Scientist: The target is a Lactobacillaceae protein with a ribosomal eL8/eL30/eS12/Gadd45 domain: MTNQEKAQQLLGLVRRAGQLTTGEQFTLASIRDRSAKLVILANDASDNTLKQFRDKTASYQISLDETFTKADLSAAIGMKRTVVAIKDAGFADKLKALLS

The starting binder is a nanobody: QVQLVESGGGLVQAGGSLRLSCAASGFTFSNYYMAWFRRAPGKEREFVAAINVAEGDTYYADSVKGRFTISRDHAKNTVSLQMNSLRPEDTAVYYCAAFPIYADDYSSGDDYGYWGQGTRVTVSA

Computed backbone of the complex, before any changes:
Amino acid sequence: MTNQEKAQQLLGLVRRAGQLTTGEQFTLASIRDRSAKLVILANDASDNTLKQFRDKTASYQISLDETFTKADLSAAIGMKRTVVAIKDAGFADKLKALLS
Amino acid sequence: QVQLVESGGGLVQAGGSLRLSCAASGFTFSNYYMAWFRRAPGKEREFVAAINVAEGDTYYADSVKGRFTISRDHAKNTVSLQMNSLRPEDTAVYYCAAFPIYADDYSSGDDYGYWGQGTRVTVSA
Repeated sequence: MTNQEKAQQLLGLVRRAGQLTTGEQFTLASIRDRSAKLVILANDASDNTLKQFRDKTASYQISLDETFTKADLSAAIGMKRTVVAIKDAGFADKLKALLS
Repeated sequence: QVQLVESGGGLVQAGGSLRLSCAASGFTFSNYYMAWFRRAPGKEREFVAAINVAEGDTYYADSVKGRFTISRDHAKNTVSLQMNSLRPEDTAVYYCAAFPIYADDYSSGDDYGYWGQGTRVTVSA
């Protein structure tokens, strides 16, 4: 199993553990209050969405990953999403290691 | 047919240790994340620790990292939680859970996997 596939499986656990924030507005809020420890943004999001999250995460010094398409991200968490945030530092560190 | 049975709960003084155990049956153990959750009086159930049974990777909630250790025993189909440096705020009912690694459908909230009945841990000041 590749590291990207392992990260997809781990995202399912992150959701079950209650440590996933989903949706654009909730994710933006989690960046602003710094509860987001890692943001995963679909690499096939619109140019405006890509710019928005790249700028916001850089401004608040939150880690950003763009490895997944929307399809792959949505399959991993079982719902259609363009962007999610990981609330738990331990899960975030493991995901960053797999996706680096 | 799937069964998860927790044991090892009890009363312990602050600073003490307990080891919880979860015996699993009725499924292929290595196809699962095994996890511990807890529910304190008046609070929502919260994540404590998990292990990928096949790979051995472990995950901890920030509140227990460095104090709790999750481990597995393939021969006995058990998962254990070693709880050290216990605090009164660790008082809760602890639940064992099993989540399929290779589930085809993540969209149902009721299909988080299998849950045990819980074992009570009380940490006195």

Where is the site?

Colleague: It is mostly helical, including target Gln9, Leu10, Leu13, Arg16, Ser74 to Ile77 and Phe91, plus loop residues such as Met1 and Gly78. The starting nanobody has no reliable pose. Every structure and outcome here is computed, and none is confirmed by experiment.

Scientist: What comes of the binder changes Tyr33→Phe in CDR1 and Tyr59→Ile in CDR2?

Colleague: A predicted loss, so the start remains the baseline, our best design so far. One position loses a hydroxyl and the other an aromatic ring, but neither design docks convincingly enough to show why that matters.

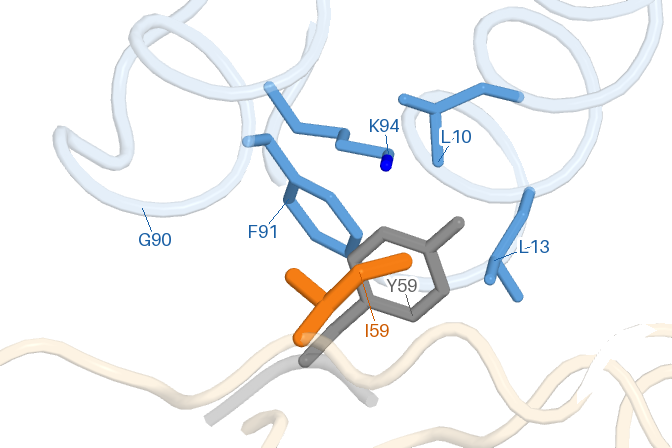
Tyr59→Ile is shown near target Leu10, Leu13 and Phe91, with the old side chain gray, the new orange and target residues blue. Each close-up shows one of several predicted models, with close polar atoms joined by dashes; the description keeps to bonds found in a majority of the models.

Scientist: And Phe99→Met in CDR3?

Colleague: It is disfavored by the calculation. A flexible chain replaces a flat ring, with no trustworthy contacts to compare.

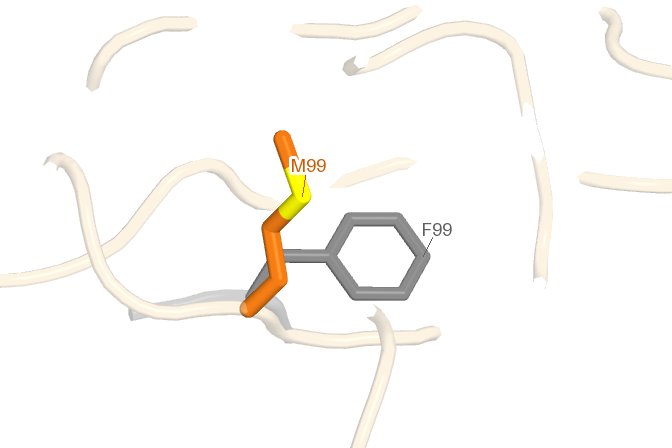
Phe99→Met is shown with the old binder overlaid on the new pose.

Scientist: What about Phe99→Val?

Colleague: That variant is inferior by the score, so Phe99 stays. Valine is smaller and branched, but the uncertain pose leaves the cause open.

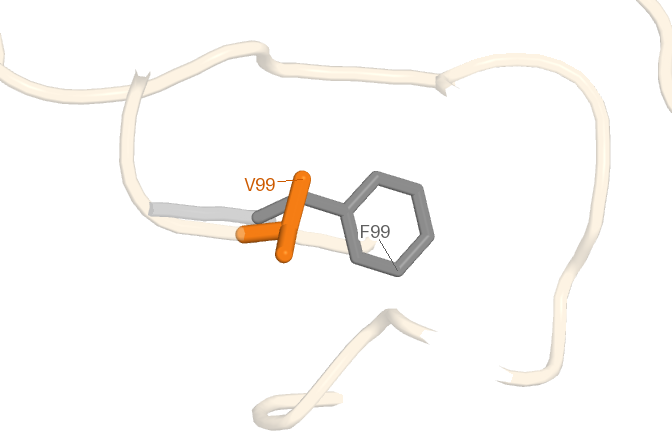
Phe99→Val is shown with the two binders overlaid.

Scientist: Asn52→Gln in CDR2 with Pro100→Arg in CDR3?

Colleague: They bring a predicted gain and become the baseline. A credible pose appears, in which the longer Gln52 grazes target Gln9 and Arg100 has no consistent partner. Removing proline may free the loop, but neither change can be credited alone.

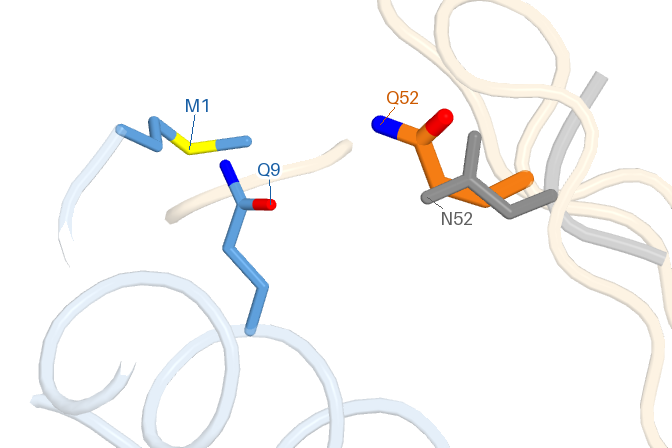
Asn52→Gln is shown with target Met1 and Gln9.

Scientist: How does Tyr106→Trp in CDR3 fare?

Colleague: It is predicted to be neutral and is not kept. Tyrosine rests on target Ala75 and Gly78, the larger tryptophan on Gly12 and Arg16, perhaps an even trade.

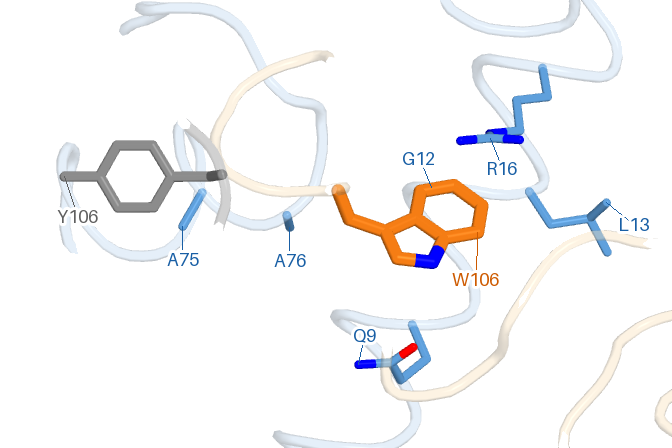
Tyr106→Trp is overlaid near target Gly12, Arg16 and Ala75.

Scientist: And Asp111→Asn, in the same loop?

Colleague: A large predicted loss. Asp111 forms a salt bridge with target Arg16, whereas with asparagine the pose becomes unreliable. The two side chains are similar in shape, which points to the missing charge.

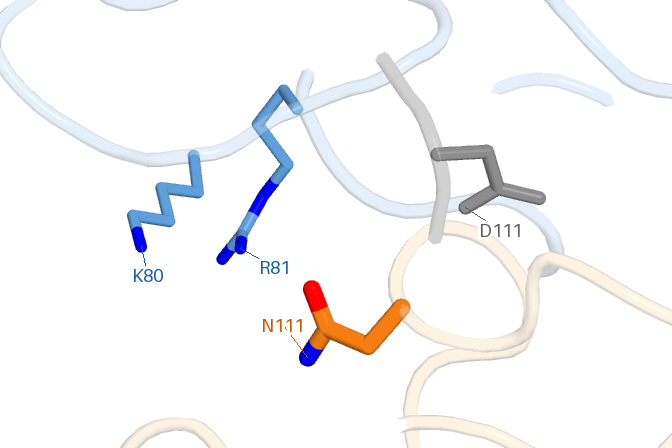
Asp111→Asn is overlaid near target Lys80 and Arg81.

Scientist: What of Tyr33→Arg with Tyr102→Leu in CDR3?

Colleague: The calculation strongly disfavors the pair. In the baseline, Tyr33 lies against target Gln9 and Leu13 and hydrogen-bonds to the Leu10 backbone, while binder Tyr102 brushes Gln9. The variant has no dependable pose. A charge may suit those leucines poorly, though either change could be responsible.

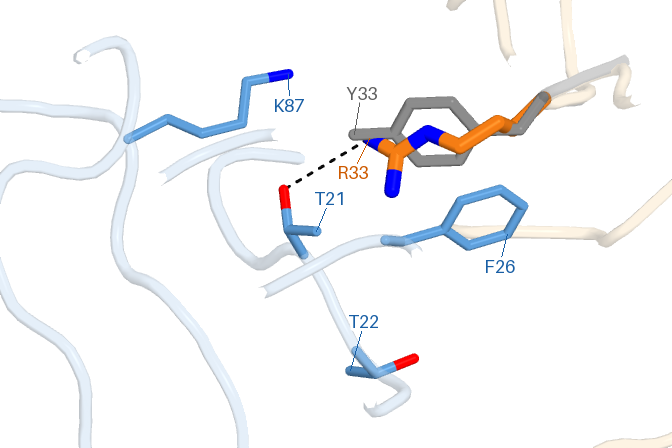
Tyr33→Arg is overlaid near target Thr21, Thr22, Phe26 and Lys87.

Scientist: Ile101→Tyr in CDR3?

Colleague: It is superior by the score and carried forward. Isoleucine sits on target Gln9, while tyrosine meets Ala76. The pose shifts, and the binder's framework Phe37 settles against target Arg16, so the benefit may come partly from repositioning.

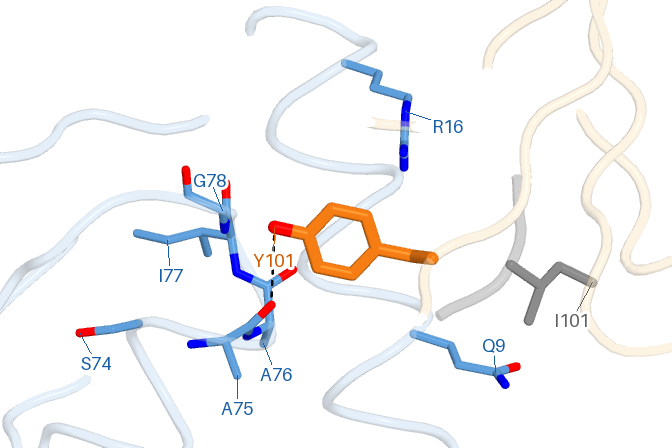
Ile101→Tyr is shown with target Gln9, Arg16 and Ala76.

Scientist: What happens with Tyr106→Pro?

Colleague: It is predicted to be strongly deleterious. The tyrosine now covers target Ser74, Ala75, Gly78 and Lys80, and with proline no convincing pose remains. Proline offers less surface and restricts the backbone, and either could matter.

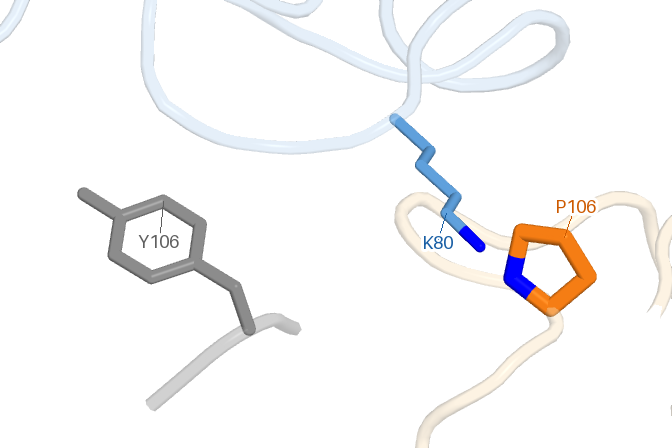
Tyr106→Pro is overlaid near target Lys80.

Scientist: And Tyr101→Ile with Ala103→Pro, also in CDR3?

Colleague: The predicted effect is neutral, so the baseline stands. Residue 101 moves from target Ala76 back to Gln9, and residue 103 skims target Ala75 either way. Binder Tyr33 gains hydrogen bonds to the target backbone at Gln9 and Leu10, while binder Glu55 loses its salt bridge to target Lys6. These may cancel.

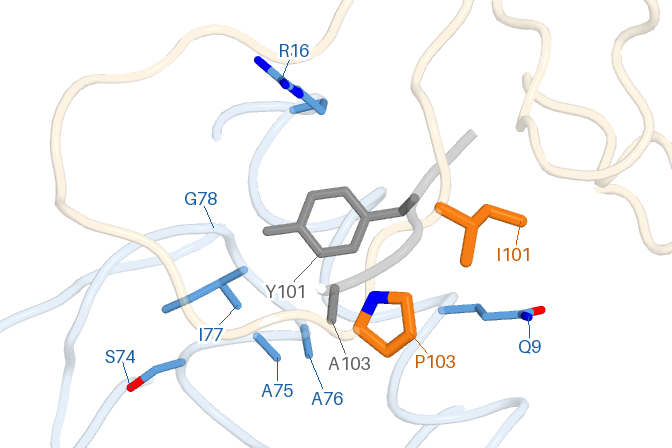
Tyr101→Ile and Ala103→Pro are shown with target Gln9, Ala75 and Ala76.

Scientist: Ser108→Gly, further along CDR3?

Colleague: A predicted gain, and it joins the baseline. Neither residue holds a contact with the target, and binder Tyr106 loses its packing against target Lys80, so the contacts don't explain it.

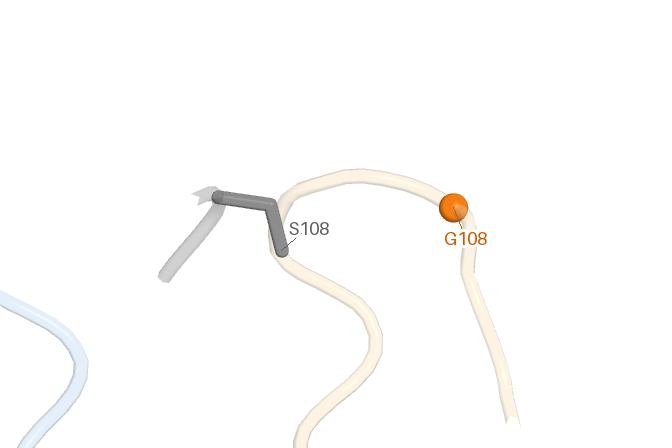
Ser108→Gly is shown with the two binders overlaid.

Scientist: How about Tyr32→Gln in CDR1 with Tyr102→Asp?

Colleague: That variant is inferior by the score. Residue 32 only grazes target Gln9 in both. Tyr102 lies on target Gly12, Ile77 and Gly78 and hydrogen-bonds to Arg16, while aspartate keeps no lasting contact despite the nearby positive charge. Binder Tyr101 gains packing on target Ala76, but losing the ring at 102 plausibly outweighs that, although the changes aren't separated.

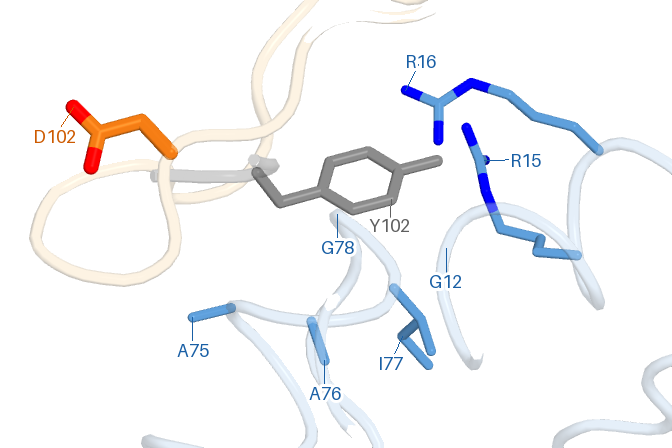
Tyr102→Asp is shown with target Gly12, Arg16, Ile77 and Gly78.

Scientist: Asn31→Thr in CDR1 with Ala103→Gly?

Colleague: The pair is favored by the calculation, and both are kept. Residue 31 gives up a hydrogen bond from its backbone to target Gln9. Gly103 makes a backbone-to-backbone hydrogen bond with target Ala75, where alanine had no stable contact. Glycine's flexibility may allow that approach, but the credit belongs to the pair.

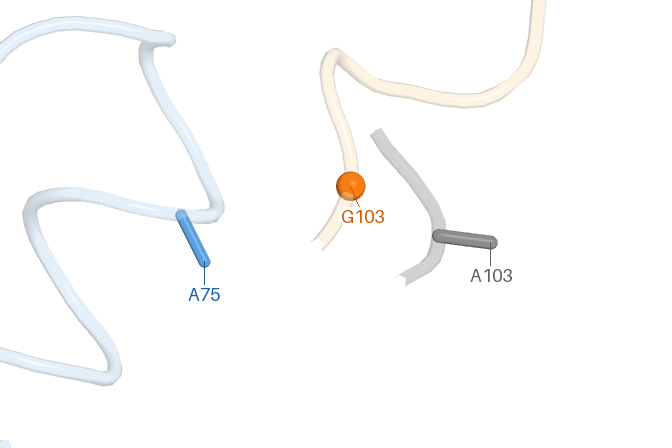
Ala103→Gly is shown with target Ala75.

Scientist: What does Tyr33→Phe do on its own?

Colleague: It is predicted to be beneficial and enters the baseline. Both rings contact target Gln9, Leu10 and Leu13, so the hydroxyl seems dispensable on this largely nonpolar patch. Binder Tyr32 and Tyr101 gain packing on target Gln9 and Ala76 respectively, and binder Glu55 hydrogen-bonds to the target's Met1 backbone. The earlier loss involving Phe33 may reflect Tyr59→Ile or the different background.

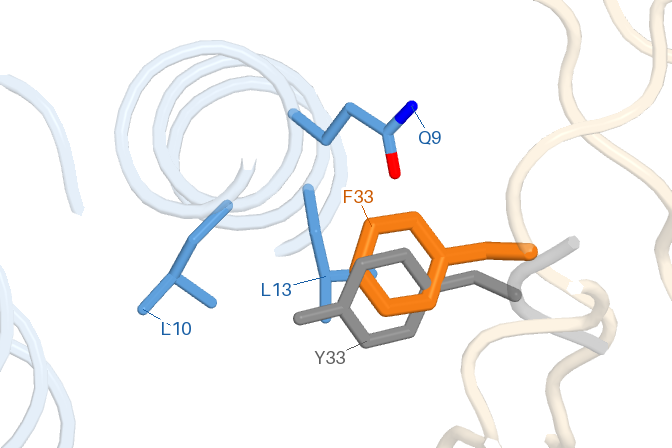
Tyr33→Phe is shown with target Gln9, Leu10 and Leu13.

Scientist: And Ala50→Val in CDR2?

Colleague: It is far inferior by the score. Both residues touch target Leu13, but binder Tyr32, Phe33 and Tyr106 lose their packing on target Gln9, Leu10 and Ser74 respectively. The added bulk probably wedges the surfaces apart.

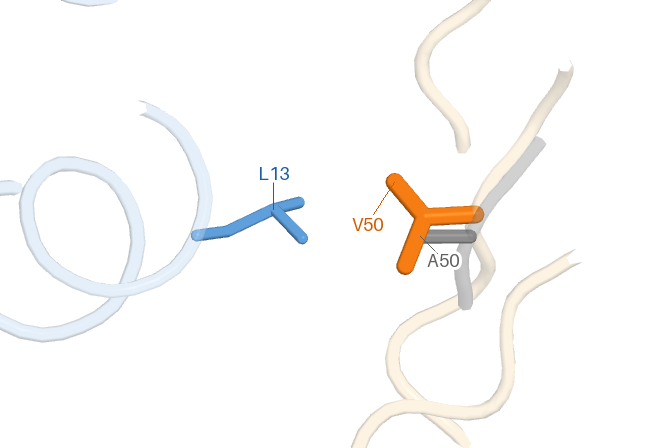
Ala50→Val is shown with target Leu13.

Scientist: What about Tyr32→Asp?

Colleague: The calculation favors it, making a new baseline. Aspartate keeps the packing against target Gln9 and adds a hydrogen bond to it. A short acceptor seems well matched to that glutamine's amide.

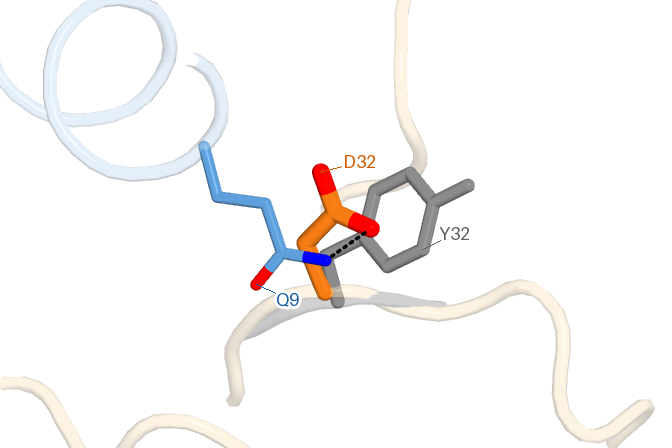
Tyr32→Asp is shown with target Gln9.

Scientist: And Asp32→Tyr with Tyr101→Met?

Colleague: A large predicted loss, so neither is kept. Residue 32 lets go of target Gln9. Tyr101 hydrogen-bonds to target Gln8 and spans Gln8, Gln9, Ala75 and Ala76, whereas methionine reaches only Gln9. Binder Gln52 and Glu55 also lose hydrogen bonds, binder Tyr102 trades target Arg15 for Ala76, and the binder's Thr58 backbone gains a hydrogen bond to target Lys94. Undoing Asp32 likely explains part of the loss, with methionine adding to it.

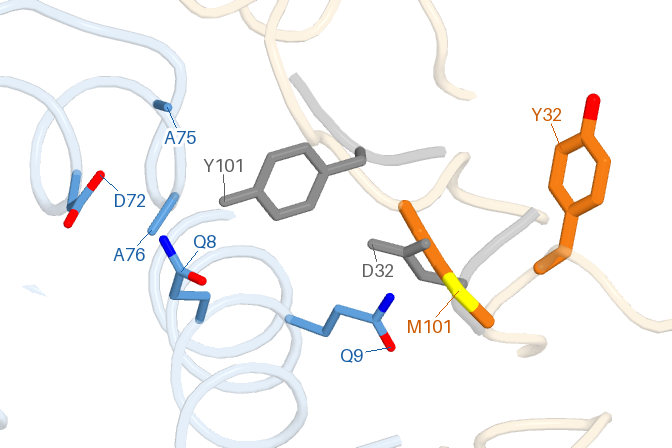
Asp32→Tyr and Tyr101→Met are shown with target Gln8, Gln9, Ala75 and Ala76.

Scientist: Which design is best overall?

Colleague: The one carrying Asn31→Thr, Tyr32→Asp, Tyr33→Phe, Asn52→Gln, Pro100→Arg, Ile101→Tyr, Ala103→Gly and Ser108→Gly. It is far superior to the start by the score, with a confidently predicted interface: QVQLVESGGGLVQAGGSLRLSCAASGFTFSTDFMAWFRRAPGKEREFVAAIQVAEGDTYYADSVKGRFTISRDHAKNTVSLQMNSLRPEDTAVYYCAAFRYYGDDYSGGDDYGYWGQGTRVTVSA

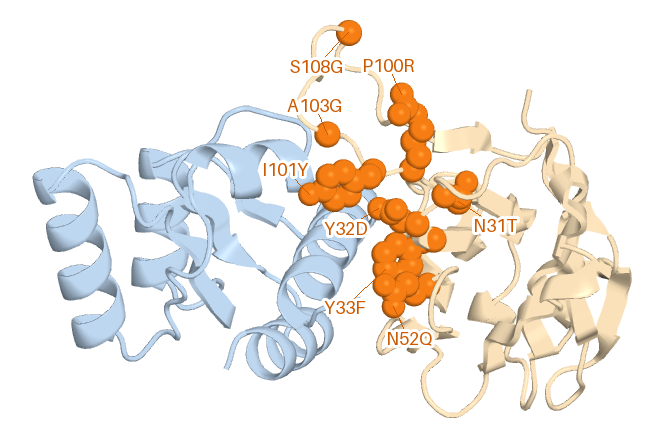
The final complex is shown with the target pale blue, the binder pale orange and side chains that differ from the start as orange spheres.

Scientist: So what does this target want from a binder?

Colleague: The predictions favor nonpolar cover for target Leu13, supplied by binder Phe33, Phe47, Tyr59 and Phe99 along with a small Ala50. Target Gln9 takes hydrogen bonds from the binder's polar Asp32 and Gln52, and target Lys6 pairs with binder Glu55. Target Arg16 is held by the binder's Phe37, Phe99 and Tyr102 rings and by backbone hydrogen bonds from Arg100, Asp111 and Tyr112. Along target Ser74 to Lys80, the favored design places aromatics at binder positions 101, 102 and 106, with glycine at 103.

The calculation disfavors valine at binder position 50, asparagine in place of Asp111, proline at 106 and, in the starting design, methionine or valine at 99. Arginine at 33, isoleucine at 59, methionine at 101 and loss of the ring at 102 also look worth avoiding, though that evidence comes only from paired changes.